The binder covered a patch of an MPN domain-containing protein made of a helix, a strand and neighbouring loops, where hydrophobic side chains lay among acidic ones. The binder was a nanobody, numbered here sequentially along its chain rather than by an antibody scheme.

Target: MQVQEQEPFKLEVVSVRLVKDAPLFSDHKITSPQDAVKVVGDFLCEMDREVVCVINLKSDGTPINCNIVSIGAINQTIAEPRELFKSSILSNAAGMIMVHNHPSGELVPSRQDVLMTHRILELTELMGIRLADHVIVGGDNSQYFSFSEKKLLQYPSFSFTADYNELDFGKTAMVAEKGKAR

Starting nanobody: QVQLVETGGGLVQPGGSLRLSCTASGFSFERYAMNWVRQAPGKGLEWLSRILQIPRYKKYADSVKGRFTISRDNAKNTLYLQMNSLQPDDTAVYFCARSPRGSGPDSLNFDSWGQGTQVTVSS

At the start, the nanobody's CDR2 loop lay over target L24, F43, M47 and I68 and formed salt bridges with D21 and E46. CDR1 met target F25 and D27, while CDR3 reached D42, E46 and D48. All structures and effects on binding came from a model that predicts complexes and scores their interfaces; none was measured.

The first variant, I54L in CDR2, was predicted to bind about as tightly as the start. Isoleucine had rested against target L24, F43 and I68, and leucine kept all three and added A22. This hydrophobic patch appeared to accept either isomer, and the starting design remained the running best.

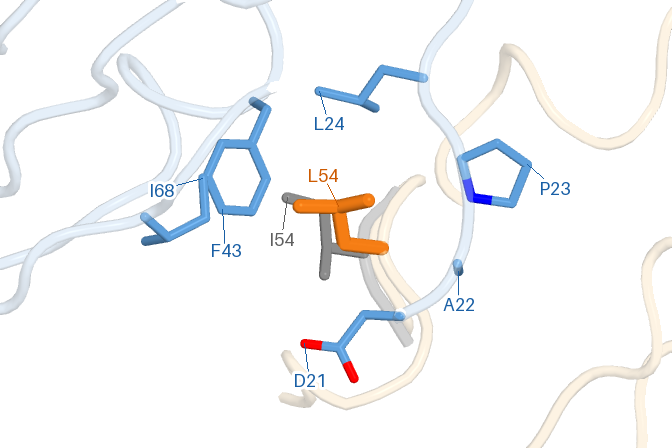
I54L near target A22, L24, F43 and I68, with the old side chain in gray, the new one in orange and target residues in blue. The close-ups each come from a single predicted structure, whose polar contacts are dashed; only those that persist from model to model count as bonds in the text.

P105G in CDR3 outperformed the running best in silico and was carried forward. Proline had leaned on target E46 and D48, whereas glycine only grazed E46, so the contacts did not explain the gain. Removing the rigid proline ring may have let the loop settle more comfortably.

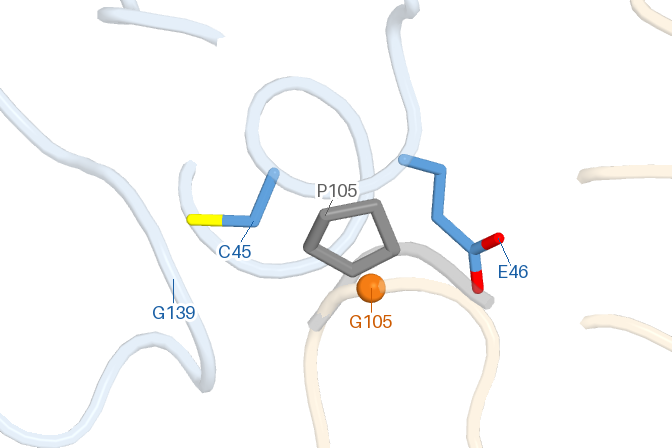
P105G near target C45, E46 and G139, with the old binder laid onto the new pose.

K59D in CDR2 was predicted to impair binding severely. Lysine had lain against target E46, pairing with its carboxylate and hydrogen-bonding to its backbone. With aspartate, the model could not place the nanobody reliably, plausibly because attraction to that glutamate had become repulsion.

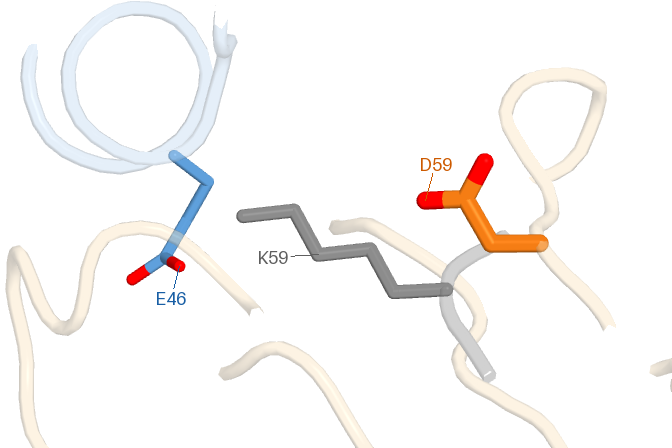
K59D beside target E46.

The variant Y57V, also in CDR2, was far inferior by the score. Tyrosine had spanned target F43, M47 and I68, and with valine no dependable binding arrangement emerged. A short, branched side chain probably could not cover the surface that the aromatic ring had buried.

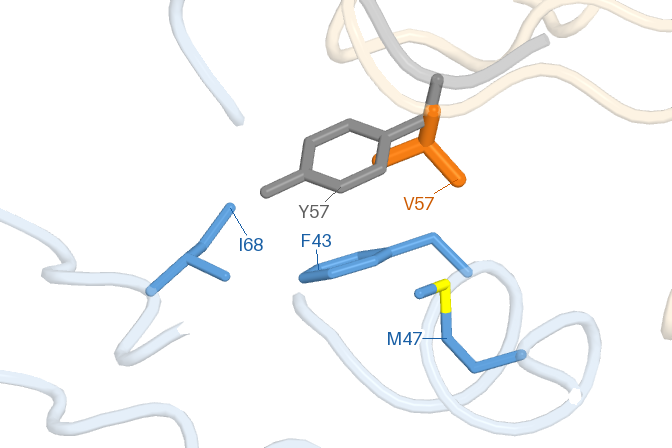
Y57V with target F43, M47 and I68.

Together, R101K and S103K in CDR3 were predicted to improve binding, and both entered the running best. Binder position 101 made only slight contact with target D42 before and after. At 103, serine had brushed target D42 and D140, and lysine brushed only D140. Extra positive charge near these acids may have helped, but neither change was tested alone.

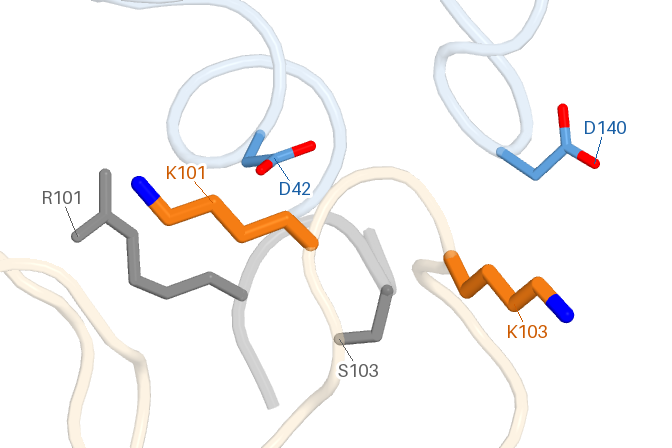
R101K and S103K near target D42 and D140.

The next variant combined R31Y in CDR1 with K101Q in CDR3 and underperformed by a wide margin in silico. Tyrosine preserved arginine's contact with target F25 but lost the salt bridge to D27, while glutamine, like lysine, hardly met D42. Binder Y57 picked up contact with target I68. Removing two positive charges facing an acidic surface was a likely cost, though their shares could not be separated.

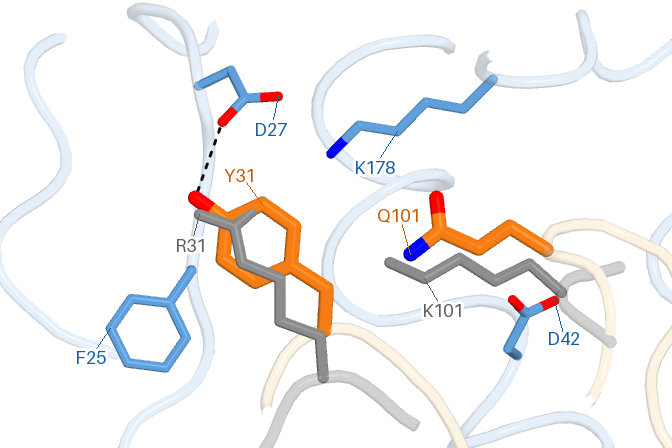
R31Y and K101Q with target F25, D27, D42 and K178.

With R31N in CDR1 and I54W in CDR2, the nanobody was predicted to bind much more weakly. R31 had engaged target F25 and D27, and I54 had sat against L24 and F43. The new complex was too uncertain to read contacts from. The loss of arginine's charge, crowding by the bulky tryptophan, or both could have been responsible.

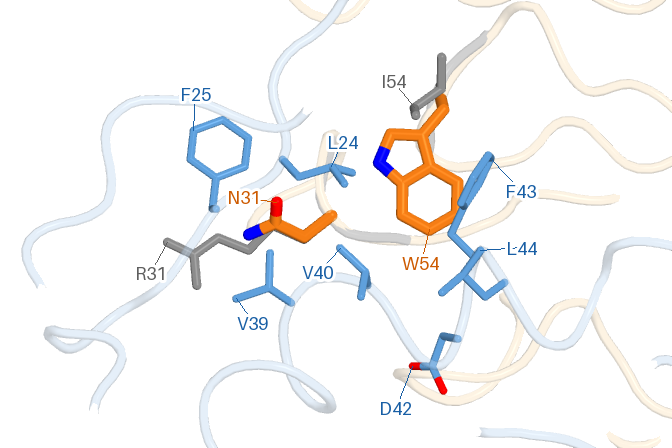
R31N and I54W near target L24, F25 and F43, with the variant laid onto the earlier design's pose.

L52N in CDR2 was inferior to the running best by the score. Leucine had contacted target F43 and E46. Asparagine stayed against F43 and hydrogen-bonded to E46, and binder Y57 gained contact with I68, but binder K59 lost its packing and salt bridge with E46. The new hydrogen bond seemed a poor trade for a neighbour's ion pair.

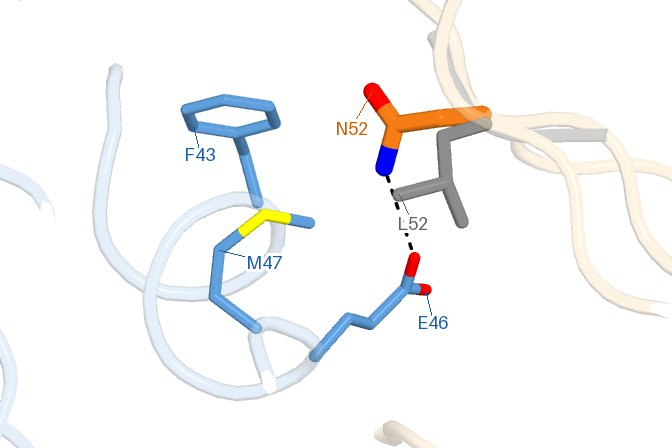
L52N among target F43, E46 and M47.

Pairing E30F in CDR1 with G104K in CDR3 was predicted to impair binding. Phenylalanine lay against target F25, as glutamate had. Glycine had skimmed target E46 and D140, whereas lysine skimmed target P103. Elsewhere, binder R31 lost its packing against F25, and K59 lost its packing and backbone hydrogen bond with E46, suggesting that one or both changes had disturbed existing contacts.

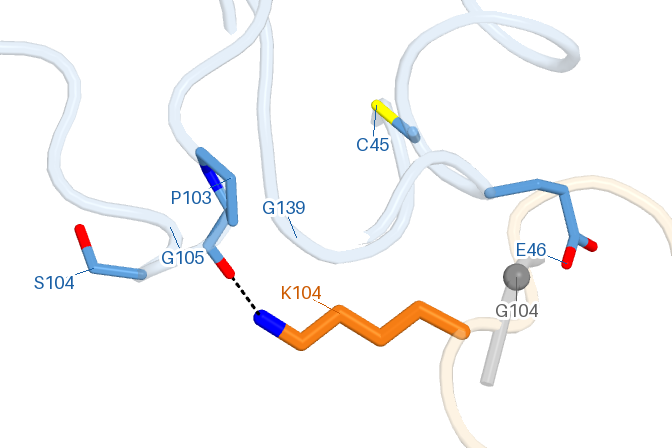
G104K with target C45, E46, P103 and G139.

R56K in CDR2, made together with K101D in CDR3, underperformed in silico. Lysine retained arginine's salt bridge to target D21, and binder Y57 gained contact with I68, but the new aspartate put a negative charge close to target D42. That repulsion was the more visible explanation, although a cost from R56K could not be excluded.

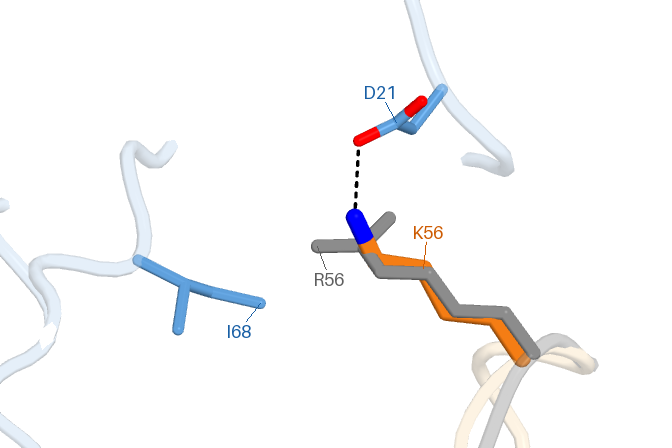
R56K near target D21 and I68.

The K59R variant was predicted to bind more weakly than the running best. In place of lysine's salt bridge, backbone hydrogen bond and packing with target E46, arginine made only glancing contact, although binder Y57 again reached I68. Taken with K59D, this suggested that the site needed lysine's shape as well as its charge.

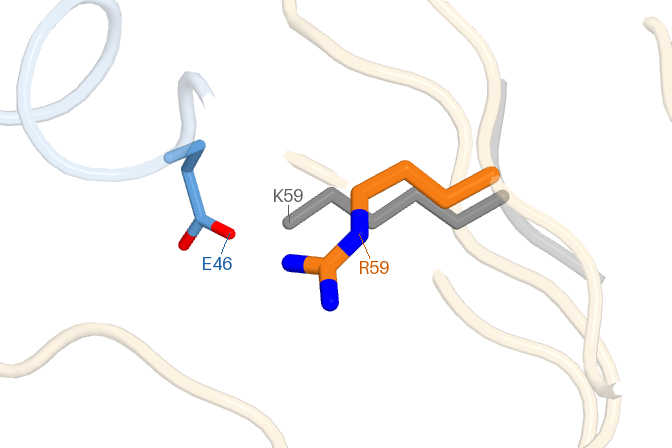
K59R beside target E46.

A variant carrying R56I in CDR2 and G104Q in CDR3 was inferior by the score. Isoleucine gave up the salt bridge to target D21 and found no lasting partner, while glutamine settled against E46, which glycine had only brushed. The lost ion pair may have outweighed the added contact, or the loop may have needed glycine's flexibility.

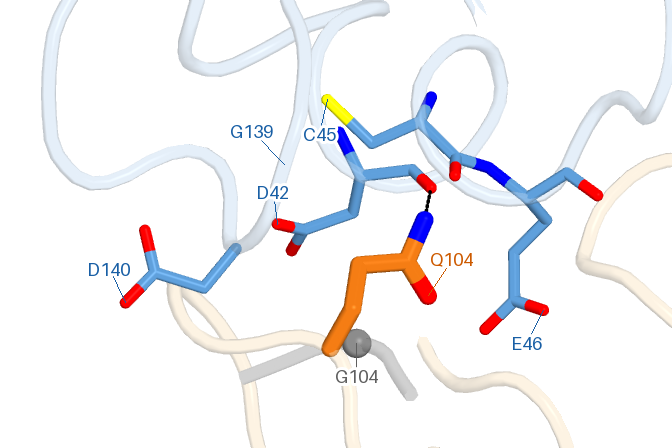
G104Q among target D42, C45, E46, G139 and D140.

R50Y in CDR2 was predicted to impair binding greatly. Arginine had formed a salt bridge with target E46; tyrosine made no consistent contact, and the nanobody shifted. Binder E30 and R31 left target F25, and R31 exchanged D27 for D42 as its partner. New packing of binder Q53 against F43 and R56 against D21 did not compensate. R50 therefore appeared to help set the orientation of the whole binder.

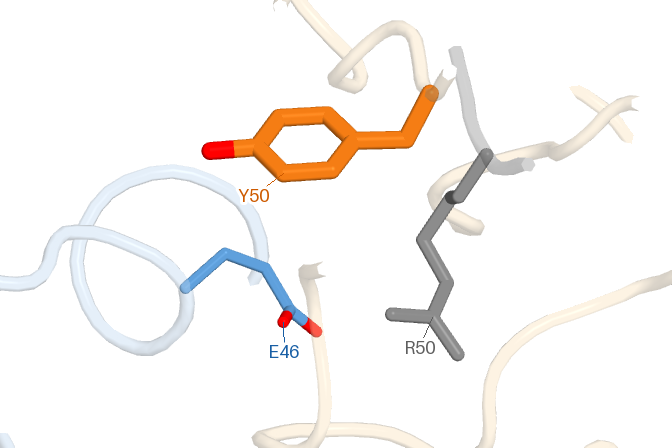
R50Y beside target E46.

A33K in CDR1 strongly outperformed the running best in silico and was kept. Alanine had made no stable contact, but lysine reached the target helix, lying against D42 and E46, hydrogen-bonding to the D42 backbone and forming a salt bridge with E46. Binder Q53 also gained contact with target L24 and a hydrogen bond to D42, and the backbone of binder G102 bonded to target N141. A long, positive side chain apparently filled unused space beside the acids.

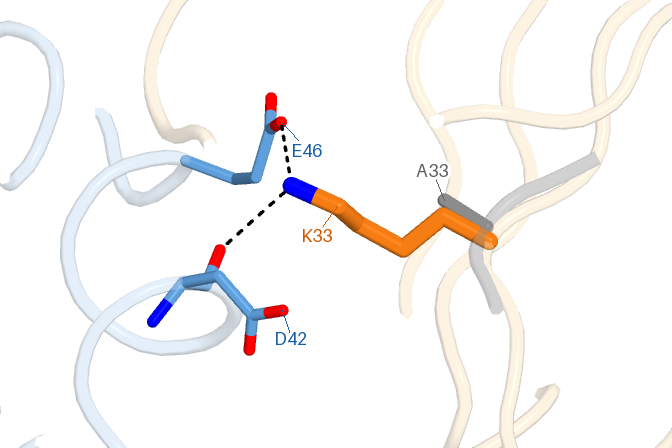
A33K with target D42 and E46.

Y57Q in CDR2 was predicted to bind far more weakly than this new running best. Glutamine still touched target F43 and M47 but lost I68. As with valine, the result suggested that a broad aromatic ring suited this hydrophobic surface better than a smaller side chain did.

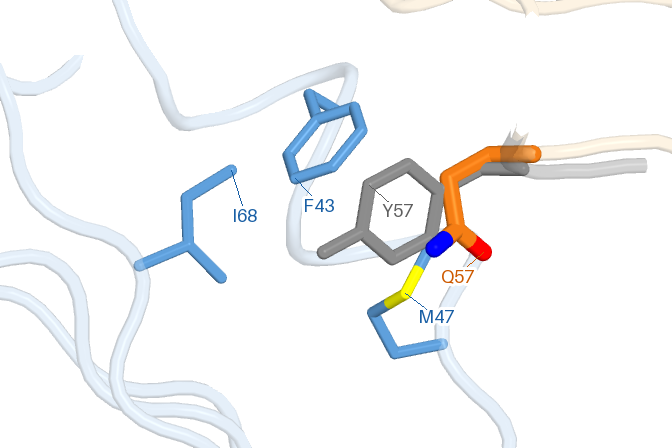
Y57Q with target F43, M47 and I68.

The best design overall carried A33K, R101K, S103K and P105G. It was far superior to the start by the score, and its interface was modelled with confidence.

Final nanobody: QVQLVETGGGLVQPGGSLRLSCTASGFSFERYKMNWVRQAPGKGLEWLSRILQIPRYKKYADSVKGRFTISRDNAKNTLYLQMNSLQPDDTAVYFCARSPKGKGGDSLNFDSWGQGTQVTVSS

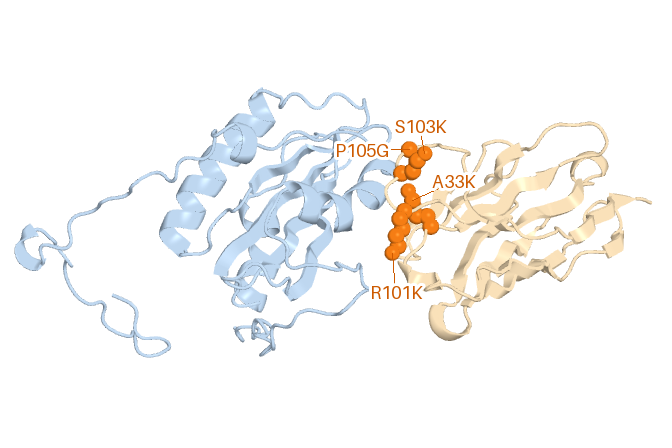
The whole final complex, with the target in pale blue, the binder in pale orange and side chains that differ from the start as orange spheres.

The predictions favored a binder that met this target's acids with well-placed positive charges. Target E46 was the focus, forming salt bridges with binder K33, R50 and K59, while binder R31 and R56 paired with target D27 and D21. The hydrophobic patch around target F43 was best served by tyrosine at binder position 57, leucine at 52, and isoleucine or leucine at 54. In CDR3, the predictions favored lysines at 101 and 103, tested as a pair, and glycine at 105. In the final model, that loop hydrogen-bonded through the backbones of G102, G104 and G105 to target N141, D140 and G139, respectively.

The changes to avoid were those that removed a salt bridge, replaced the ring at binder position 57, or put an acid at 59 or, less certainly, at 101. Even keeping a charge, as in K59R, or adding a hydrogen bond, as in L52N, was predicted to weaken binding when the existing contacts with target E46 were disturbed.